Minibinder design against a ribosomal-protein-alanine N-acetyltransferase

The target is a bacterial ribosomal-protein-alanine N-acetyltransferase.

Target sequence: MSALVRLATADLEPLSALEARAQPLPWSEDQLLLELVHDDARVLGLLDDGALTGYVAVRRMVDEAWILNLAVDAPCRRRGLGRRLLDAARALATEWCSSSLWLEVREGNQAARALYQRFGMSERGRRAGYYAPIPPSTTRETAVVMAIDLATARDPPRR

Starting binder sequence: MSNLKDEEEKIGEKLYEEMKEKGPENISEEEFVEEAVKVLPPDLPEDERLKIALRIFYQVYYHR

Folding the sequences together gives this model.
Amino acid sequence: MSALVRLATADLEPLSALEARAQPLPWSEDQLLLELVHDDARVLGLLDDGALTGYVAVRRMVDEAWILNLAVDAPCRRRGLGRRLLDAARALATEWCSSSLWLEVREGNQAARALYQRFGMSERGRRAGYYAPIPPSTTRETAVVMAIDLATARDPPRR
Amino acid sequence: MSNLKDEEEKIGEKLYEEMKEKGPENISEEEFVEEAVKVLPPDLPEDERLKIALRIFYQVYYHR
Repeated sequence: MSALVRLATADLEPLSALEARAQPLPWSEDQLLLELVHDDARVLGLLDDGALTGYVAVRRMVDEAWILNLAVDAPCRRRGLGRRLLDAARALATEWCSSSLWLEVREGNQAARALYQRFGMSERGRRAGYYAPIPPSTTRETAVVMAIDLATARDPPRR
Repeated sequence: MSNLKDEEEKIGEKLYEEMKEKGPENISEEEFVEEAVKVLPPDLPEDERLKIALRIFYQVYYHR
């Protein structure tokens, strides 16, 4: 059973390797390191027998939480790990007392968008030309901004 | 919905390029956010300006 852990600087090498395998335009090691050490950042990883299989990078931004990156290792896809990472991000946002959880996703990433919709996120806007082109394309890609409102300290208790 | 985002993006792009021309090659998050809150509309609450500045930084830093 995969374990959810907060990653630290010692995890940079396997994190960078996963990022390179999982993303068309991977973050640099410096970008990953920033999220590993920043006080308002958490990088949560899923480990299977000590091997990193996916991660989510989350930032606290005042009363919002933002997923800045979410990656599942290519061989591990379609095993529910994306949903587990979203659940982890929501739990963290709730711990932070955030009012909402946000992300941006490439317009053409139908699988990720479907996952986020099933998770309960809705489209809140679009950012034209937000994402760099994935070669061989030379056309920048629109981001779809998605969010889910959370039951936070701003909402009354249910019971 | 998208209109405020477009203005924020234009402000951030302009500020990022100005800071890159005048300062070190690597612009720190703290330095960028400090300058960005100064150029955002002053009638916005401080927490809103900070939130917008952070979003602009991450747009510029991670997706440009």

All structures and effects on binding here are computed predictions, presumably reasonable but not measured.

1. Y61→A. Binder Y61, in helix 3, lies against target Q31 and L34, and its backbone hydrogen-bonds to Q31. Judged against the starting binder, this design's predicted hold on the target is looser. Alanine keeps no steady contact, and hydrogen bonds from binder E29 to target H38 and from binder Y62 to the target Q31 backbone also disappear. The ring probably helps seat its neighbours.

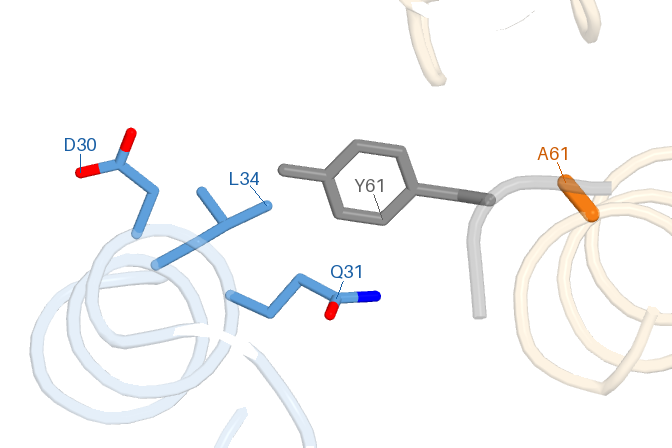
Y61→A near target D30, Q31 and L34, with the old side chain gray, the new one orange and target residues blue. Dashes in these pictures mark polar contacts in a single prediction; a bond that most other predictions lack is treated as absent in the text.

2. N3→S + L4→F. Neither binder residue has a lasting target contact. The predicted outcome is no real change in binding, and the starting binder remains the running best. F4 only grazes target R127, while binder R55 moves away from R127 and pairs with target E64. The replaced positions seem too peripheral to matter.

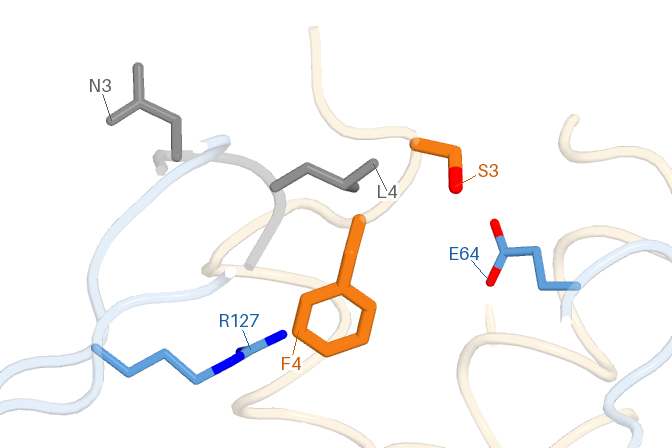
N3→S + L4→F with target E64 and R127, the old binder overlaid on the new pose.

3. E29→Q. Binder E29, in helix 2, forms a salt bridge with target R59 and a hydrogen bond with target H38. This design is predicted to bind worse. Glutamine only brushes both partners. Since it is nearly the same size as glutamate, the missing negative charge is the likely cause.

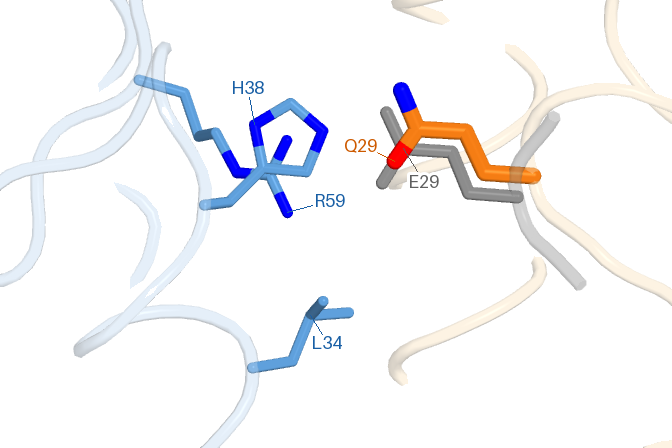
E29→Q beside target L34, H38 and R59.

4. Y61→V + Y62→A. Binder Y61 covers target Q31 and L34, while Y62 rests on target W27, Q31 and E35, hydrogen-bonding to E35 and the Q31 backbone. With the running best as the baseline, the pair sharply lowers predicted affinity. No reliable bound arrangement emerges. Losing both rings presumably removes too much contact surface, though their shares cannot be separated.

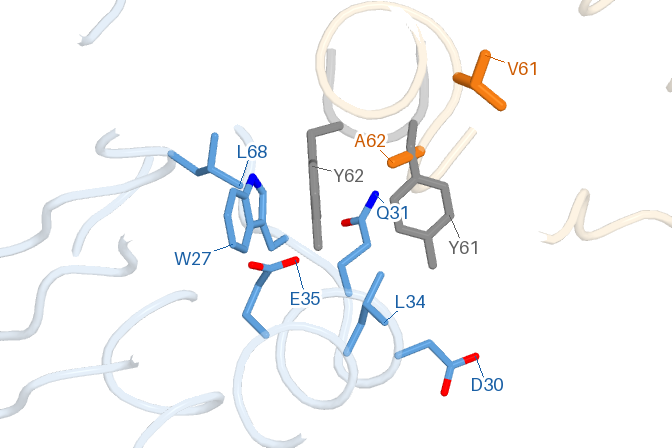
Y61→V + Y62→A overlaid on the earlier pose, near target W27, Q31, L34 and E35.

5. M1→L + Y62→D. Binder M1 touches target R124 and G125, and Y62 sits among target W27, Q31 and E35. With these replacements, the binder is expected to bind far more loosely. Its placement becomes uncertain. A short, acidic aspartate would plausibly lose the ring's packing and repel target E35, but M1→L is not tested alone.

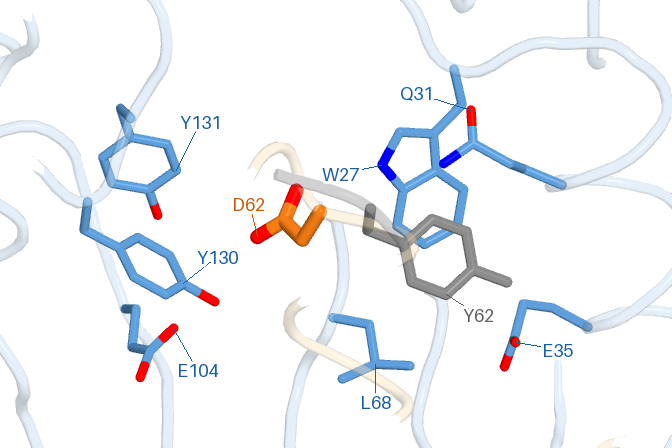
Y62→D among target W27, Q31, E35 and L68.

6. S2→T + L50→M. Binder S2 skims target R126, and L50, in helix 3, leans on target V62. Against the running best, the modelled hold is neither firmer nor looser. T2 skims target R124 instead, and M50 still meets V62, apparently supplying a hydrophobic surface equivalent to leucine's. Neither replacement is kept.

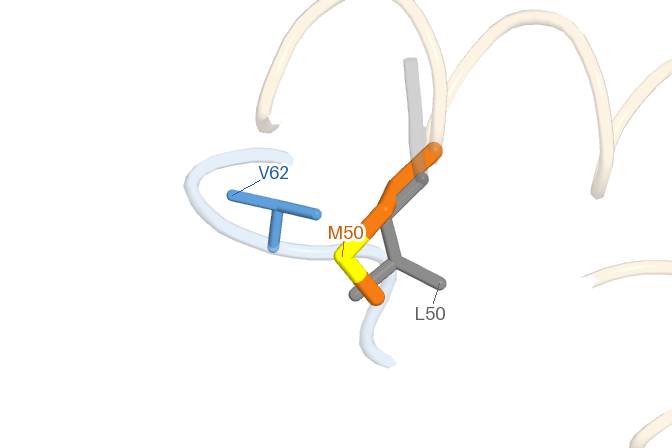
L50→M next to target V62.

7. Y58→A + H63→Y. In helix 3, binder Y58 contacts target R59, M61 and L68 and hydrogen-bonds to R59. Binder H63 lies against target Y130 and Y131, its backbone hydrogen-bonded to target R140. The outcome is a predicted gain in binding, and this design becomes the running best. A58 retains only the L68 contact. Y63 keeps both target tyrosines and hydrogen-bonds to the target L68 backbone, while binder F57 settles onto target L34. Less bulk at 58 may let the helix and the longer ring at 63 seat better, but neither replacement can be credited alone.

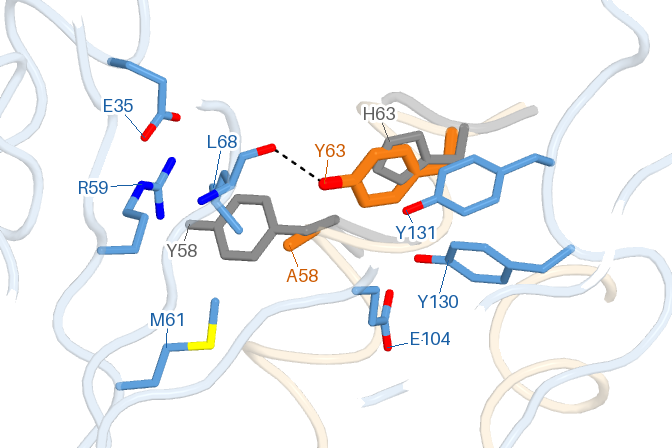
Y58→A + H63→Y with target R59, M61, L68, Y130 and Y131.

8. M1→H + E9→N. In the running best, binder M1 has no stable contact, and E9, in helix 1, forms a salt bridge with target R127. This design is predicted to bind about the same and is set aside. H1 finds no partner and N9 hardly reaches R127, suggesting that the bridge contributes little.

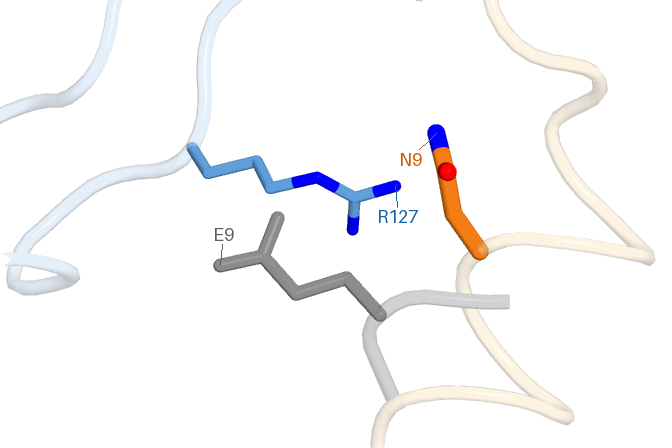
E9→N near target R127, the old binder overlaid on the new pose.

9. E29→N + L54→A. Binder E29 engages target H38 and R59, and L54, in helix 3, covers target M61. Relative to the running best, computed affinity falls steeply. The binder cannot be placed with confidence. Removing the charge at 29 probably hurts, as in design 3, and shrinking the leucine may add a hydrophobic gap.

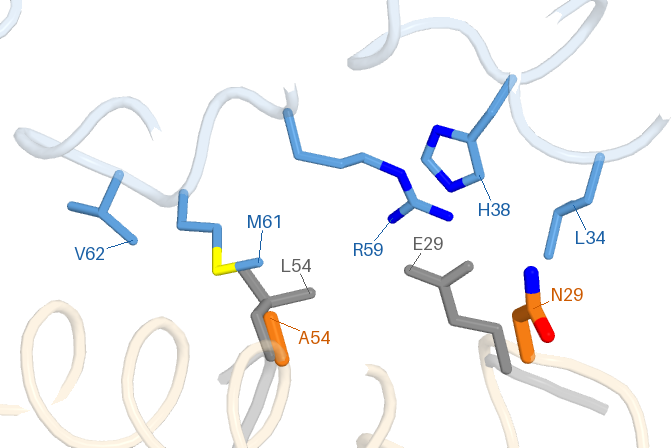
E29→N + L54→A overlaid on the earlier pose, near target H38, R59 and M61.

10. Y62→H. Binder Y62 now touches target W27, Q31, E35 and L68, with hydrogen bonds to E35 and the Q31 backbone. With this replacement, the binder is predicted to bind more tightly, and it becomes the running best. Histidine keeps W27, Q31 and E35, hydrogen-bonds to the latter two, and adds a bond from its own backbone to Q31. It gives up L68, and binder F57 eases off target L34. The smaller, polar ring may fit the glutamine and glutamate better.

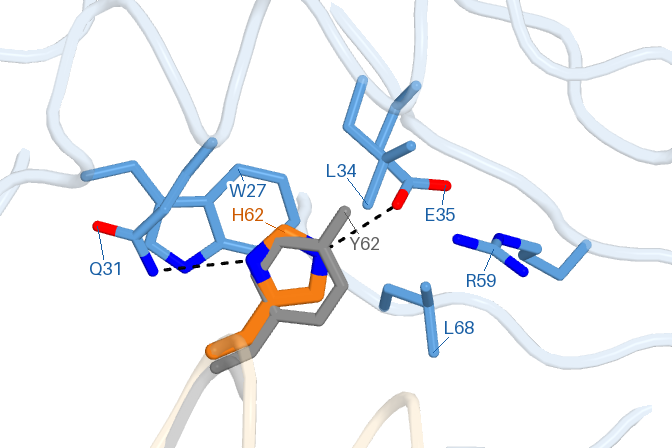
Y62→H among target W27, Q31, E35 and L68.

11. Q59→R + Y61→R. Binder Q59, in helix 3, hydrogen-bonds to target E104 and touches target Y130, while Y61 rests on target Q31 and L34. Judged against the running best, the predicted hold is much looser. Arginine at 59 pairs with E104 but sits beside the positive target R127. Arginine at 61 keeps L34 and makes a backbone hydrogen bond to Q31, but no longer lies against it. New salt bridges from binder E9 and R55 do not compensate. Losing the ring at 61 may be costly, as in design 1.

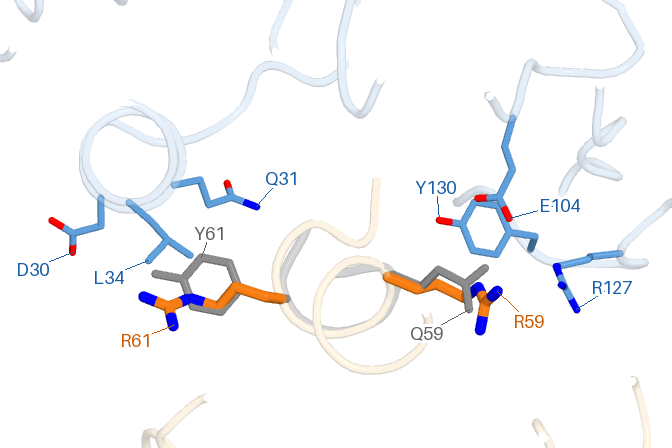
Q59→R + Y61→R with target Q31, L34, E104, R127 and Y130.

12. L50→H + K51→Y. Both binder residues touch target V62, and K51 forms salt bridges with target D63 and E64. The predicted outcome is a large loss of binding. No trustworthy complex results. Tyrosine cannot supply lysine's charge, and histidine is a more polar neighbour for valine, so either or both could be responsible.

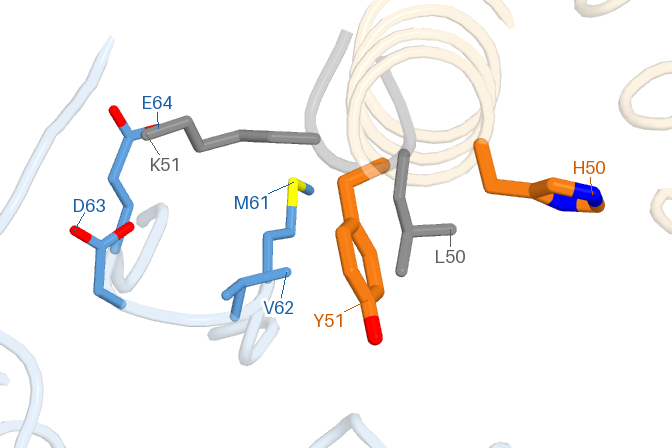
L50→H + K51→Y beside target M61, V62, D63 and E64.

13. Q59→R + H62→Y. Binder Q59 meets target E104 and Y130, and H62 meets target W27, Q31 and E35. This design is expected to bind worse. Arginine again bridges to E104 close to target R127, and tyrosine resumes its earlier contacts. Given design 10, undoing the histidine is the likelier cause.

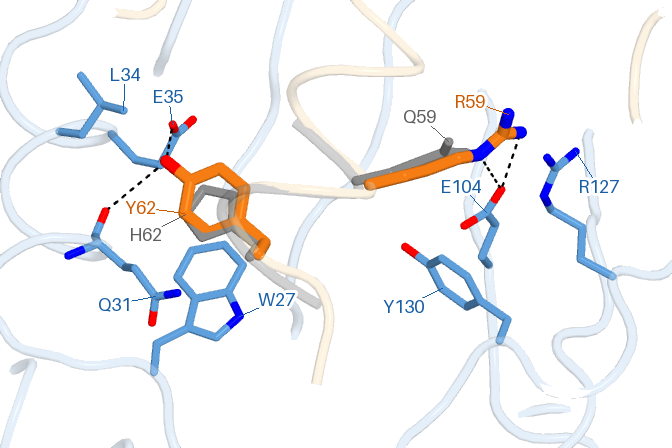
Q59→R + H62→Y with target W27, Q31, E35, E104 and R127.

14. N3→S + R55→Q. Binder N3 has no steady partner, while R55, in helix 3, lies on target W66 near the like-charged target R127. With the running best as the baseline, the pair lowers predicted affinity. S3 stays free, Q55 touches target M61 and W66, and binder E9 pairs with R127. Arginine's flat, charged end may suit the tryptophan ring well enough to outweigh the repulsion.

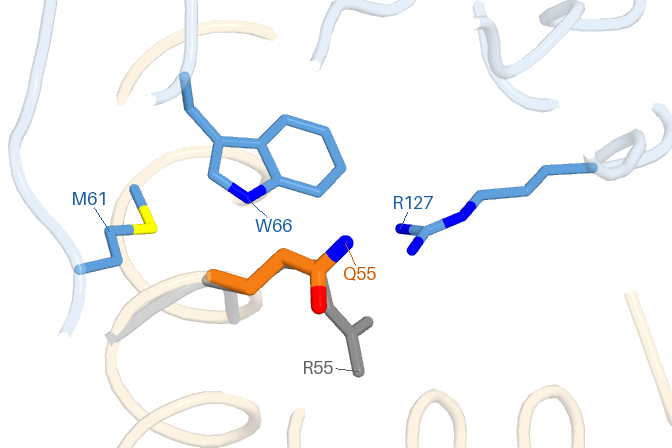
R55→Q near target M61, W66 and R127.

15. N3→S + Q59→R. Binder N3 is off the interface, and Q59 contacts target E104 and Y130. So modified, the binder is predicted to bind as before, and the running best stands. Arginine lies against target E104, R127 and Y130, perhaps balancing attraction against repulsion, while binder R55 pairs with target E64. This tolerance points to Y61→R and H62→Y as the main liabilities in designs 11 and 13.

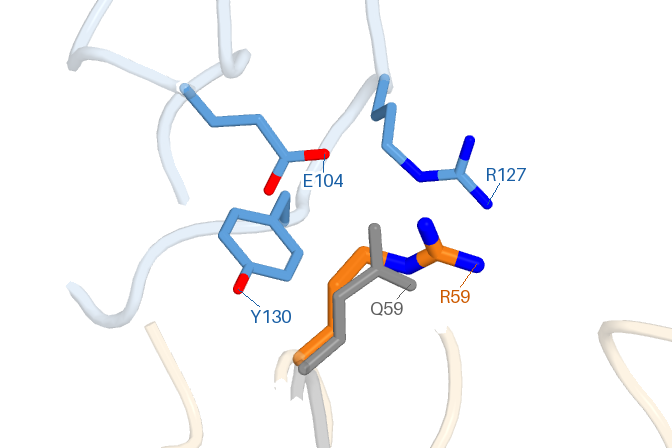
Q59→R among target E104, R127 and Y130.

16. Y63→R. Binder Y63 nestles against target W27, Y130 and Y131, hydrogen-bonding to W27 and the target L68 backbone. Compared with the running best, the computed hold is essentially unchanged. Arginine loses those contacts and approaches the positive target R140, and binder Q59 leaves Y130. The contacts do not explain why this is tolerated. Tyrosine stays.

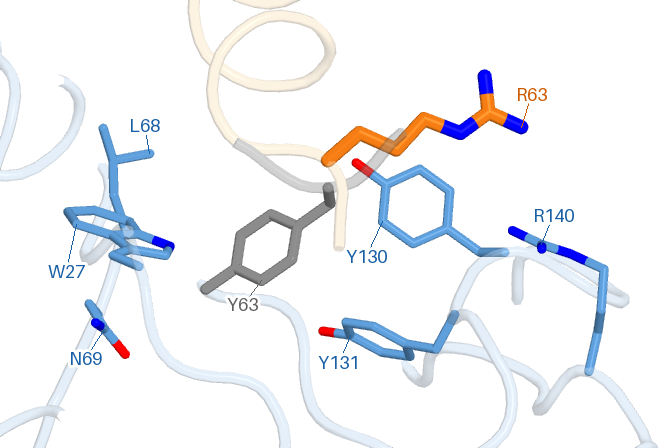
Y63→R with target W27, L68, Y130, Y131 and R140.

17. L4→F. Binder L4, in helix 1, makes no persistent target contact. The predicted outcome is no real change in binding, so leucine is retained. Phenylalanine also stays clear of the target, and a new salt bridge from binder E8 to target R127 appears to add little.

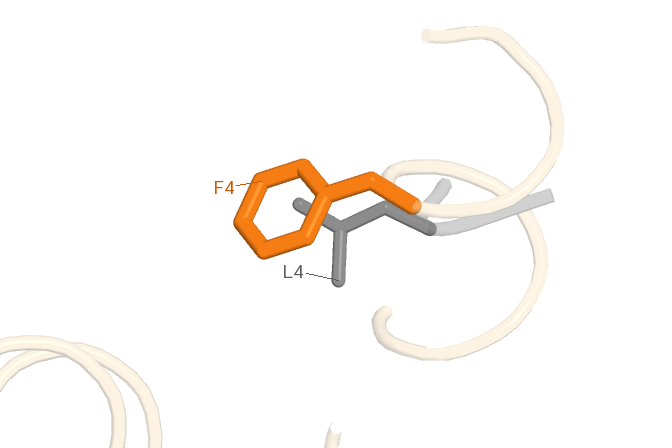
L4→F, with no target residue near enough to draw.

18. R55→Q. Binder R55 rests on target W66, close to target R127. This design is predicted to bind worse. Glutamine contacts target M61 and W66 and hydrogen-bonds to target E64, and binder E9 bridges to R127, so the contacts alone do not explain the loss. The result does implicate this replacement in design 14, possibly through a lost cation–π interaction with W66.

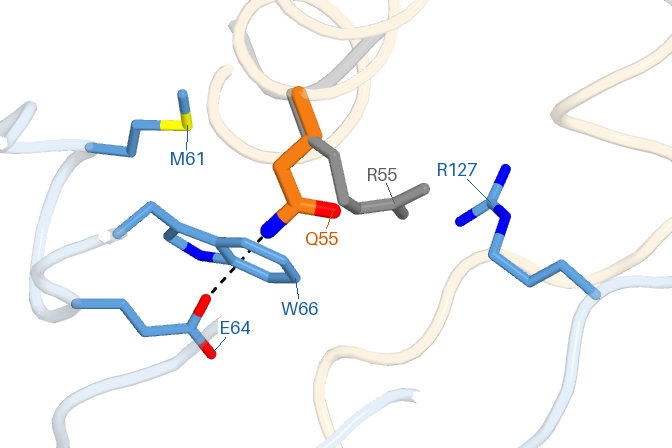
R55→Q beside target M61, E64, W66 and R127.

19. F57→A + H62→M. Binder F57, in helix 3, only grazes target L34, while H62 touches target W27 and hydrogen-bonds to target Q31 and E35. Against the running best, the pair greatly lowers predicted affinity. No dependable binding position is found. Methionine cannot reproduce histidine's side-chain hydrogen bonds, and F57 may support the binder's own fold, but the effects are not separated.

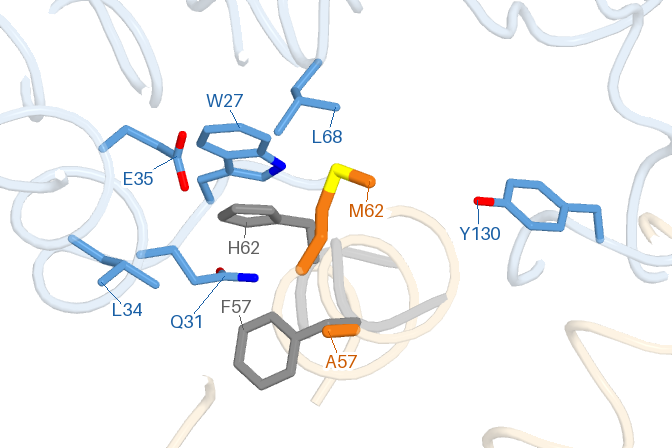
F57→A + H62→M near target W27, Q31, L34 and E35.

The overall best is design 10, which carries Y58→A + Y62→H + H63→Y and is predicted to bind far better than the starting binder, with a confidently modelled interface.

Final binder sequence: MSNLKDEEEKIGEKLYEEMKEKGPENISEEEFVEEAVKVLPPDLPEDERLKIALRIFAQVYHYR

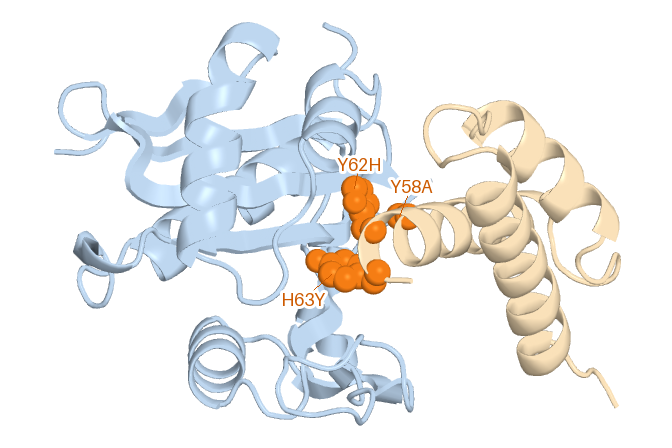
The final complex, with the target pale blue, the binder pale orange and side chains that differ from the start as orange spheres.

The predictions favor an interface carried by binder helix 3, supported from helix 2 by a glutamate at 29 facing target H38 and R59. Along helix 3, they favor arginine at 55 over target W66, tyrosine at 61 on target Q31 and L34, and histidine rather than tyrosine at 62, bonding to target Q31 and E35. A small residue at 58 and tyrosine at 63 are favored as a pair, although 63 also accepts arginine. Evidence from paired replacements suggests keeping leucine or methionine at 50 against target V62, lysine at 51 beside target D63 and E64, and leucine at 54 on target M61.

The predictions argue against neutralizing binder position 29 or 55, or removing the ring at 61. Every design with alanine, aspartate or methionine at 62 also fares far worse, though each carries a second replacement. Changes near the binder's N-terminus, and salt bridges from helix 1 to target R127, appear to offer little.